A helical minibinder against the chaperone TorD

How does a small helical protein hold on to a surface that mixes oily side chains with positive charge? The site on TorD, a cytoplasmic chaperone from Selenomonadaceae, is partly helix and partly loop, with methionines lying among arginines, a lysine and exposed backbone. A binder has to cover the nonpolar parts while compensating any polar group it takes out of water.

The target sequence is MLSQDIEQRAALYEALSSYYAGNISAGETFIRLANAYLQSELVLPPKEDDVGFDFNRLFVGPQKLLAPPYESSYLSPHRMTMTRQTMSVRQAYRAVGIEIADKGRIPDDHLHYEAAFAACLLRSLSPSPQADGQSDIAAHYAAFLRDHLLCWIFPHLEHVAAHSTTPFCRQVGKAAQLFFTSEKEALS

The 65-residue starting binder is MTYEEFKEKLSEEYKDLRKELDPNDPEDIEFLEDFYKFFLRQYGLSESLFDNFDEFVYYFLIIKK

Co-folded model of the target and the binder:
């Protein structure tokens, strides 16, 4: 069951990671992949000129972000950045031998990195007859969702829904909400 | 803001992090370096201040502890 869907779920995380890195067209890819995987019928809105400004207002700046894409912004007192939550995420990456290449520019707990890490773990879940490491990777994936991603993603997506001004950014957020709801149910 | 104001602001706002970090743990020092560089950029201070990191560690984890 899980192995059937692993490539679809990894592709969803990769598209989401690319979108949060500023690749707006990856949001289209994410919506289409979400519809296929979840058998949903989310409309893909037309790309309007305002999508880039909406994206920057939500996630990038230079003004105060309306939906900060950092775990620490939702879990720390006073919505701080670069906190114990950020350190904990870095430790989760290192537990499986992963390092962020451009350290110090974007905090480790940015959704771009957390989604990429989730994709990396899923892609490493190849069937292997001798792999005790296979169950270790699955445990790392479950723990990362439980202890990190799922602790903050829904409040983040609520901010996206409340503050997005384009149908496109709103629909990417809605597709993400459906996907993470499915992932949360799969962990239970 | 001045570099002295930068140090004081971060030490007050991040006092819980100050208490948690171990100056003898290389992983904690590595995180603190990324922290320091991130906030230097955020506040628009000169990147020449990256060379002051050892002094920042002493201020943040030893003096202000």
């Amino acid at each position: 069951m899980l192995s059937q869907d692993i490539e679809q779920r990894a592709a969803l995380y990769e598209a989401l990671s690319s979108y949060y890195a500023g690749n707006i067209s990856a949001g289209e890819t994410f919506i289409r992949l979400a519809n296929a995987y979840l058998q949903s019928e989310l409309v893909l809105p037309p790309k309007e000129d305002d999508v880039g400004f909406d994206f920057n207002r939500l996630f990038v700046g230079p003004q105060k972000l309306l939906a900060p894409p950092y775990e620490s912004s939702y879990l720390s007192p006073h919505r701080m950045t670069m906190t114990r939550q950020t350190m904990s995420v870095r430790q989760a990456y290192r537990a499986v031998g992963i390092e962020i290449a451009d350290k110090g520019r974007i905090p480790d707990d940015h959704l771009h990195y957390e989604a990429a890490f989730a994709a990396c773990l899923l892609r490493s879940l190849s069937p292997s007859p001798q792999a005790d490491g296979q169950s270790d990777i699955a445990a790392h994936y479950a723990a990362f969702l439980r202890d990190h991603l799922l602790c903050w993603i829904f409040p983040h997506l609520e901010h996206v829904a409340a503050h997005s001004t384009t149908p496109f950014c709103r629909q990417v957020g809605k597709a993400a909400q459906l996907f993470f709801t499915s992932e949360k149910e799969a962990l239970s | 803001m001045t570099y002295e104001e930068f140090k004081e602001k971060l030490s007050e706002e991040y006092k819980d992090l100050r208490k948690e970090l171990d100056p003898n743990d290389p992983e904690d020092i590595e995180f603190l370096e990324d922290f320091y560089k991130f906030f230097l950029r955020q506040y628009g201070l000169s990147e020449s201040l990256f060379d002051n990191f050892d002094e920042f560690v002493y201020y943040f984890l030893i003096i202000k502890k």

All structures here are computed, and every outcome is a prediction about binding rather than a measurement. Each round is compared with the parent sequence, meaning the best design up to that point.

At the start, the binder's first helix sets Tyr14 against target Met80 and Thr81, and Glu20 against Arg84. Its second helix gathers Phe31, Phe35, Phe38 and Phe39 around target Met82, while Glu30 and Asp34 pair with basic residues nearby.

The first round makes Glu27Lys + Val57Lys, and the modelled interface is essentially unchanged. Binder position 27, in the second helix, only grazes target Arg94 with either charge. Position 57, in the third helix, has no lasting contact with the target before or after.

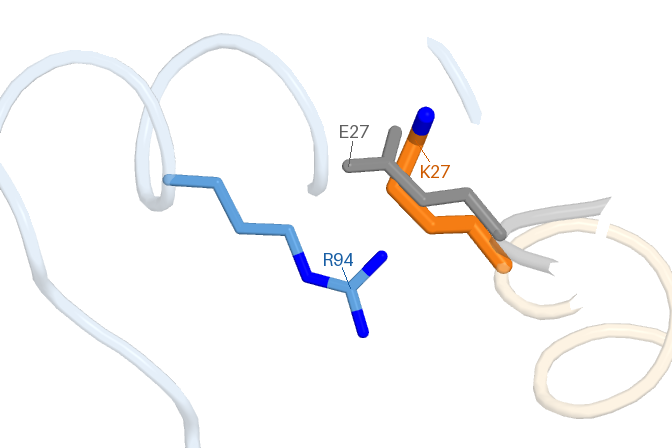
Glu27Lys beside target Arg94, with the old side chain in gray, the new one in orange and target residues in blue. Dashes in these pictures mark polar contacts in a single prediction; only those that persist from model to model count as bonds in the text.

Pro23Ile + Tyr36Phe leaves the modelled interface about where it was. Binder residue 23 lies in the loop after the first helix and residue 36 in the second helix. Neither engages the target in either form, so losing the proline ring and the tyrosine hydroxyl disturbs no direct interaction.

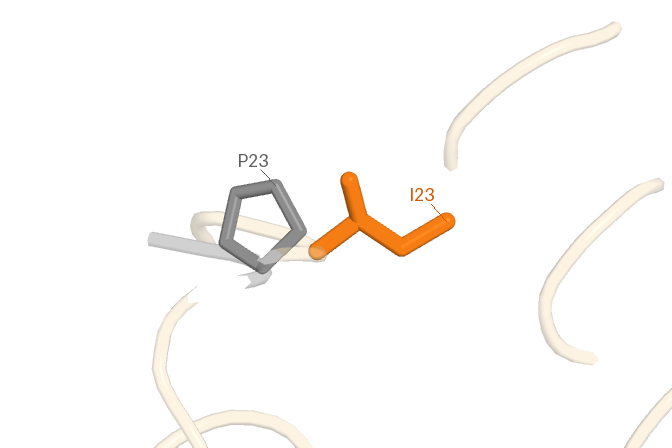
Pro23Ile, with no target residue near enough to draw.

With Glu20Ser + Asp34Gly, the modelled interface deteriorates sharply. In the parent sequence, Glu20 rests against target Arg84, while Asp34 forms a salt bridge with Arg90 and lies against Lys103 and Gly104. The variant has no reliable docked position. It gives up two acids facing a basic surface and puts a flexible glycine into a helix, and any of these could contribute.

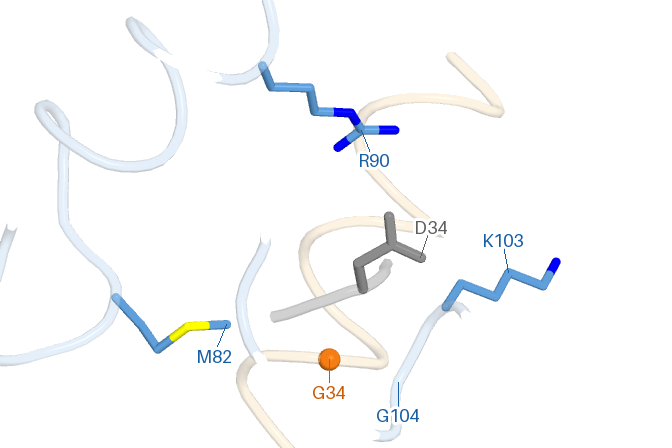
Asp34Gly with target Met82, Arg90, Lys103 and Gly104.

Next comes Asp34Glu + Phe38Arg, and the modelled interface deteriorates badly, with no trustworthy placement of the binder. Glutamate keeps the charge that pairs with target Arg90 but carries it one carbon farther out. Arginine replaces a ring that lay against target Thr81, Met82 and Pro107, bringing positive charge to an already basic site. That seems the harsher change, though the pair cannot be separated.

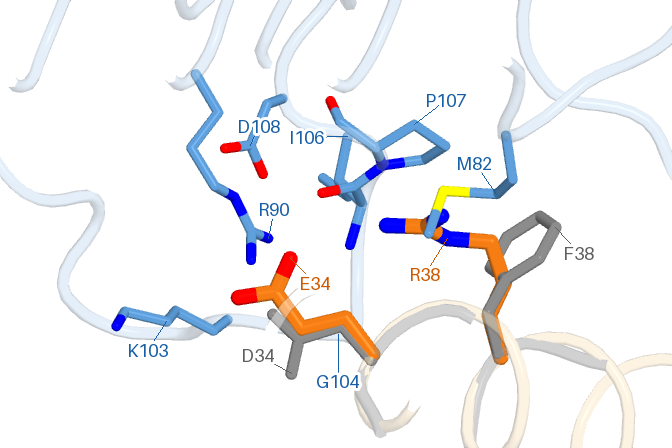
Phe38Arg + Asp34Glu laid onto the earlier design's pose, with target Met82, Arg90, Lys103, Gly104, Ile106, Pro107 and Asp108.

Phe38Trp is tried alone, and the modelled interface deteriorates. The phenylalanine's contacts with target Thr81, Met82 and Pro107 give way to an uncertain binding position. Tryptophan is larger and has a ring NH that needs a partner when buried, and it may not be accommodated among its present neighbours.

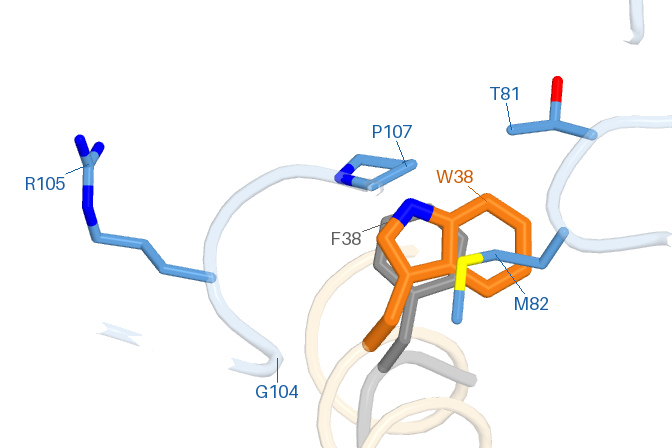
Phe38Trp with target Thr81, Met82, Gly104, Arg105 and Pro107.

Phe31Tyr makes the modelled interface deteriorate too, and the binder cannot be placed with confidence. Phe31 sits against target Met82, Thr86 and Met87, a largely nonpolar patch. The only addition is a hydroxyl, which suggests that the patch lacks either room or a hydrogen-bond partner for it.

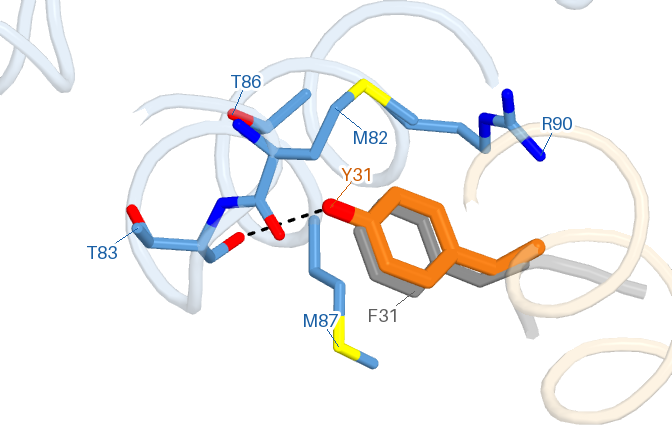
Phe31Tyr with target Met82, Thr83, Thr86, Met87 and Arg90.

After Tyr14Phe + Glu30Asn, the modelled interface deteriorates severely. Binder Tyr14 had been lying against target Met80 and Thr81 and hydrogen bonding to the Thr81 backbone. Glu30 had salt bridges to Arg94 and Lys103, despite the like charge of target Glu99 close by. Phenylalanine lacks the hydroxyl and asparagine the charge, and no dependable complex emerges. Either loss, or both, could be responsible.

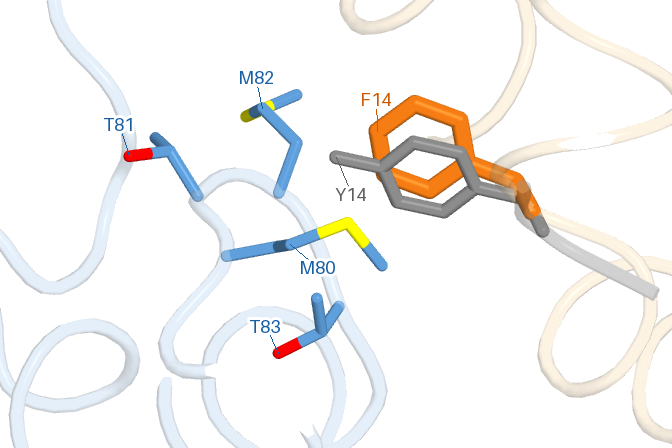
Tyr14Phe with target Met80, Thr81, Met82 and Thr83.

The eighth round makes Phe38Trp + Phe39Gln, and the modelled interface improves greatly. Trp38 keeps the contacts with target Met82 and Pro107, reaches Tyr70 and Ile106 as well, and hydrogen bonds to Thr81. Position 39 trades a ring touching Met82 for an amide that hydrogen bonds to the Thr81 backbone. Elsewhere, binder Asp34 loses touch with target Lys103.

The same tryptophan was unfavorable beside Phe39, so its setting matters. A slimmer, polar neighbour plausibly lets the large ring settle while satisfying the target's loop backbone. Phe39Gln is not tested alone, however, so its own share is unknown. Both substitutions enter the parent sequence.

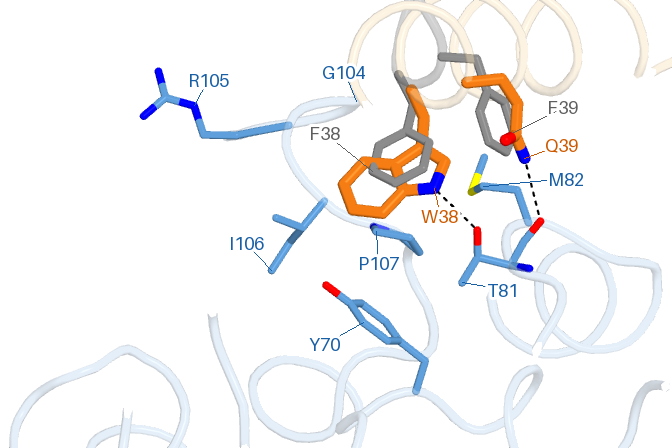
Phe38Trp + Phe39Gln with target Tyr70, Thr81, Met82, Gly104, Arg105, Ile106 and Pro107.

On this new parent sequence, Leu21Arg + Phe31Tyr causes the modelled interface to deteriorate steeply, leaving the binding position unresolved. Leu21, in the binder's loop, had covered target Met87, and Phe31 had touched Met82, Thr86, Met87 and Arg90. Both substitutions bring polar groups to the same methionine. Tyrosine was already unfavorable alone, and an arginine near the target's own arginines may add to the cost.

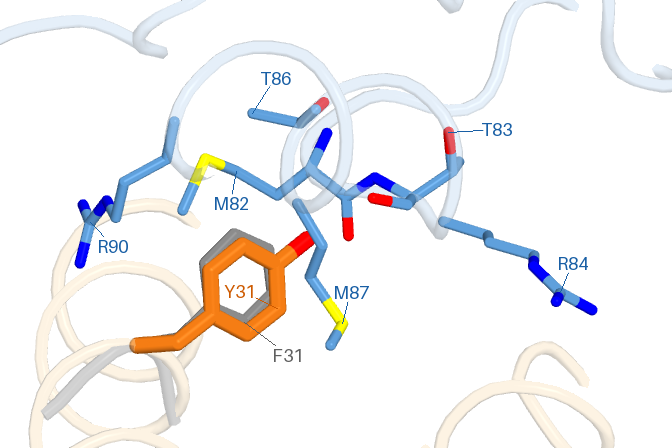
Phe31Tyr, with the variant laid onto the earlier design's pose, among target Met82, Thr83, Arg84, Thr86, Met87 and Arg90.

Under Gln39Tyr + Arg41Asp, the modelled interface deteriorates by a wide margin. Both original residues hydrogen bond to target backbone, Gln39 at Thr81 and Arg41 at Gly104, and the variant finds no convincing fit. Aspartate might seem suited to a basic target, but it is short and cannot donate a hydrogen bond as arginine does. Tyrosine also puts a ring back beside Trp38, which could crowd it.

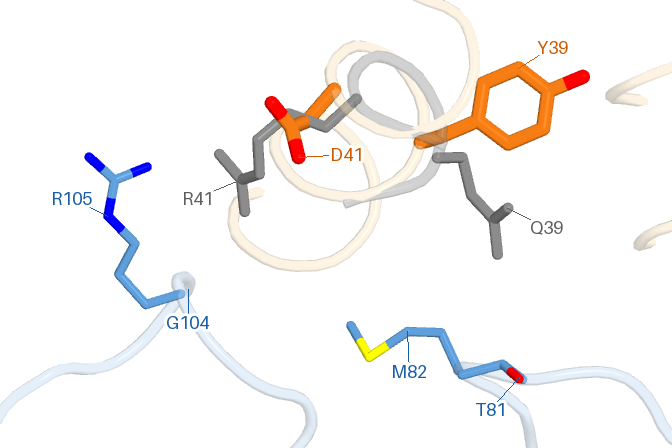
Arg41Asp + Gln39Tyr with target Thr81, Met82, Gly104 and Arg105.

Glu20Asp + Phe35Tyr follows, and the modelled interface deteriorates heavily. In the current parent sequence, Glu20 both touches target Arg84 and forms a salt bridge with it, and Phe35 lies against Met82. The variant's position is too uncertain to read new contacts from. The shorter acid may fall short of the arginine, or the hydroxyl may be poorly tolerated near the methionine.

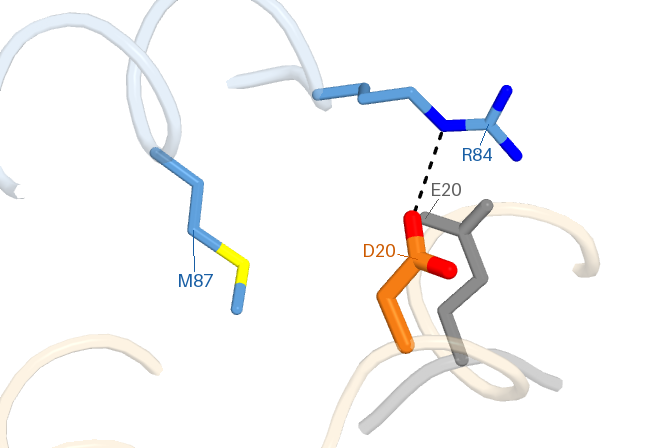
Glu20Asp with target Arg84 and Met87.

With Asp34His alone, the modelled interface deteriorates dramatically. The histidine is well supplied with contacts: it still touches target Gly104, adds Met82 and Pro107, and hydrogen bonds to Arg90 and the Ile106 backbone. What disappears is the salt bridge to Arg90. The likely lesson is that a compact negative charge is worth more here than extra contact from a mostly neutral ring, which also fits the earlier variants carrying glycine and glutamate.

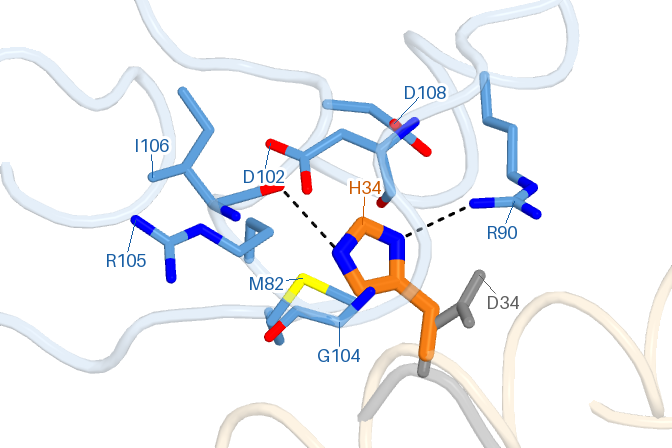
Asp34His with target Met82, Arg90, Asp102, Gly104, Arg105, Ile106 and Asp108.

Phe35Met comes next, and the modelled interface improves. Position 35 touches target Met82 before and after, but binder Gln39, one helical turn along, gains a further hydrogen bond to Thr81. Methionine stays nonpolar while being slimmer and more flexible than an aromatic ring, so it may let its neighbours seat more closely. Met35 joins the parent sequence.

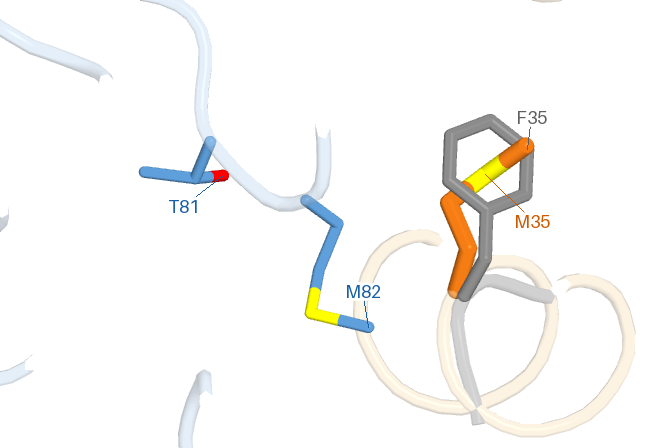
Phe35Met with target Thr81 and Met82.

For Glu27Lys + Leu40Ile, the modelled interface deteriorates markedly and no well-defined complex forms. The contacts do not explain this, since Glu27 only brushes target Arg94 and Leu40 has no persistent target contact. Lys27 was tolerated in the first round, which casts suspicion on isoleucine, whose branching close to the backbone could disturb the second helix. The parent sequence has changed since then, though, so the lysine cannot be cleared.

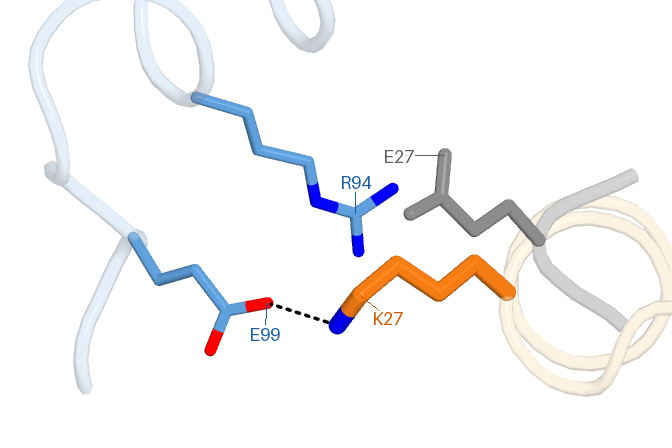
Glu27Lys with target Arg94 and Glu99.

Glu13Met + Glu20Gln produces no real change in the modelled interface. Binder position 13 skims target Met80 either way. Gln20 stays against Arg84 without the salt bridge, while binder Leu17 loses contact with Met87 and Gln39 loses its bond to the Thr81 backbone. The charge at 20 thus appears dispensable in this pairing. Length may matter more, although the shorter serine and aspartate were each tested alongside another substitution.

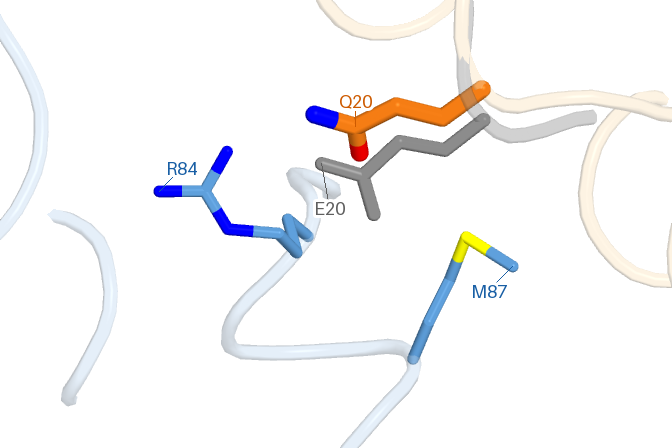
Glu20Gln with target Arg84 and Met87.

With Lys7Met, the modelled interface holds about level. This position in the binder's first helix makes no sustained contact with the target as either residue. The bond from Gln39 to the Thr81 backbone again drops out without an evident penalty, a reason not to lean too hard on any single computed hydrogen bond.

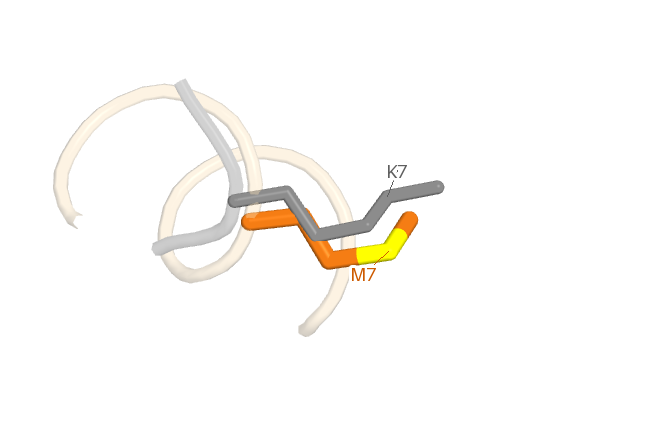
Lys7Met, with no target residue close enough to be shown.

Pro23Ile, now on its own, neither improves nor weakens the modelled interface appreciably. As in the second round, this binder loop position stays clear of the target, so the new nonpolar side chain has no target surface to cover.

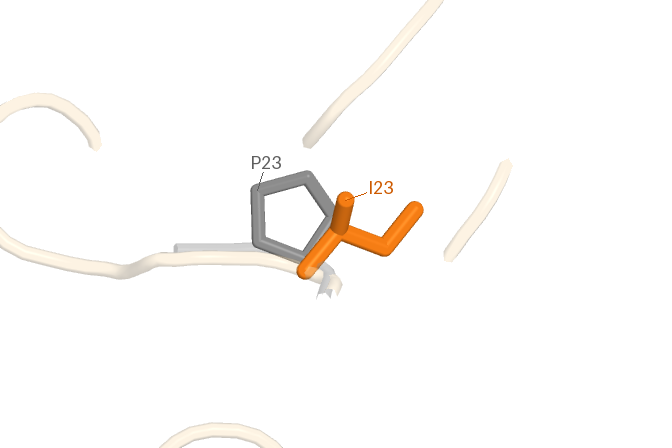
Pro23Ile, with no target residue within drawing distance.

The best design overall carries Phe35Met + Phe38Trp + Phe39Gln, all in the second helix. Its modelled interface is greatly improved over the start and is predicted with confidence.

Its sequence is MTYEEFKEKLSEEYKDLRKELDPNDPEDIEFLEDMYKWQLRQYGLSESLFDNFDEFVYYFLIIKK

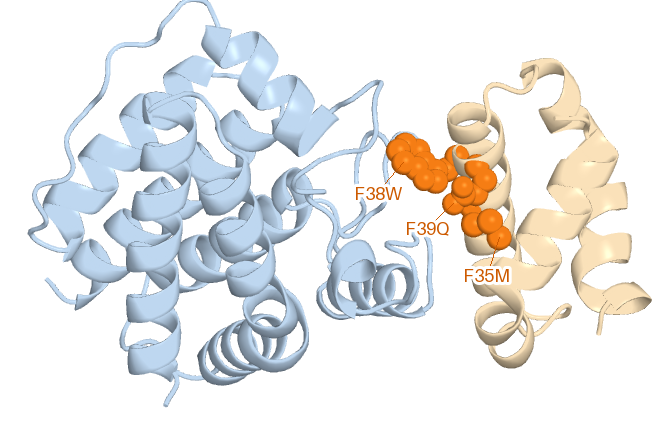
The whole final complex, with the target in pale blue, the binder in pale orange and the side chains that differ from the start as orange spheres.

For this target, the predictions favor a nonpolar centre around its Met82 and Met87, edged with well-placed polar groups. On the binder, that means phenylalanine at 31 and a flexible methionine at 35, with Leu17 and Leu21 covering Met87. Tryptophan at 38 reaches target Tyr70 and the stretch from Arg105 to Pro107, and is favored in combination with glutamine at 39, both hydrogen bonding to Thr81.

At the edge, the clearest preference is for binder Asp34 opposite target Arg90. Tyr14 at the Thr81 backbone, Glu30 between Arg94 and Lys103, and Arg41 at the Gly104 backbone are worth keeping, though each was changed only as part of a pair. Position 20 accepts glutamate or glutamine against Arg84, and positions 7, 13, 23, 36 and 57 tolerate the substitutions tried. The predictions argue against a hydroxyl at 31, an aromatic ring at 39 beside Trp38, and giving up the charge at 34 for extra contacts. More tentatively, they also discourage arginine at 21 or 38, where the target needs nonpolar cover.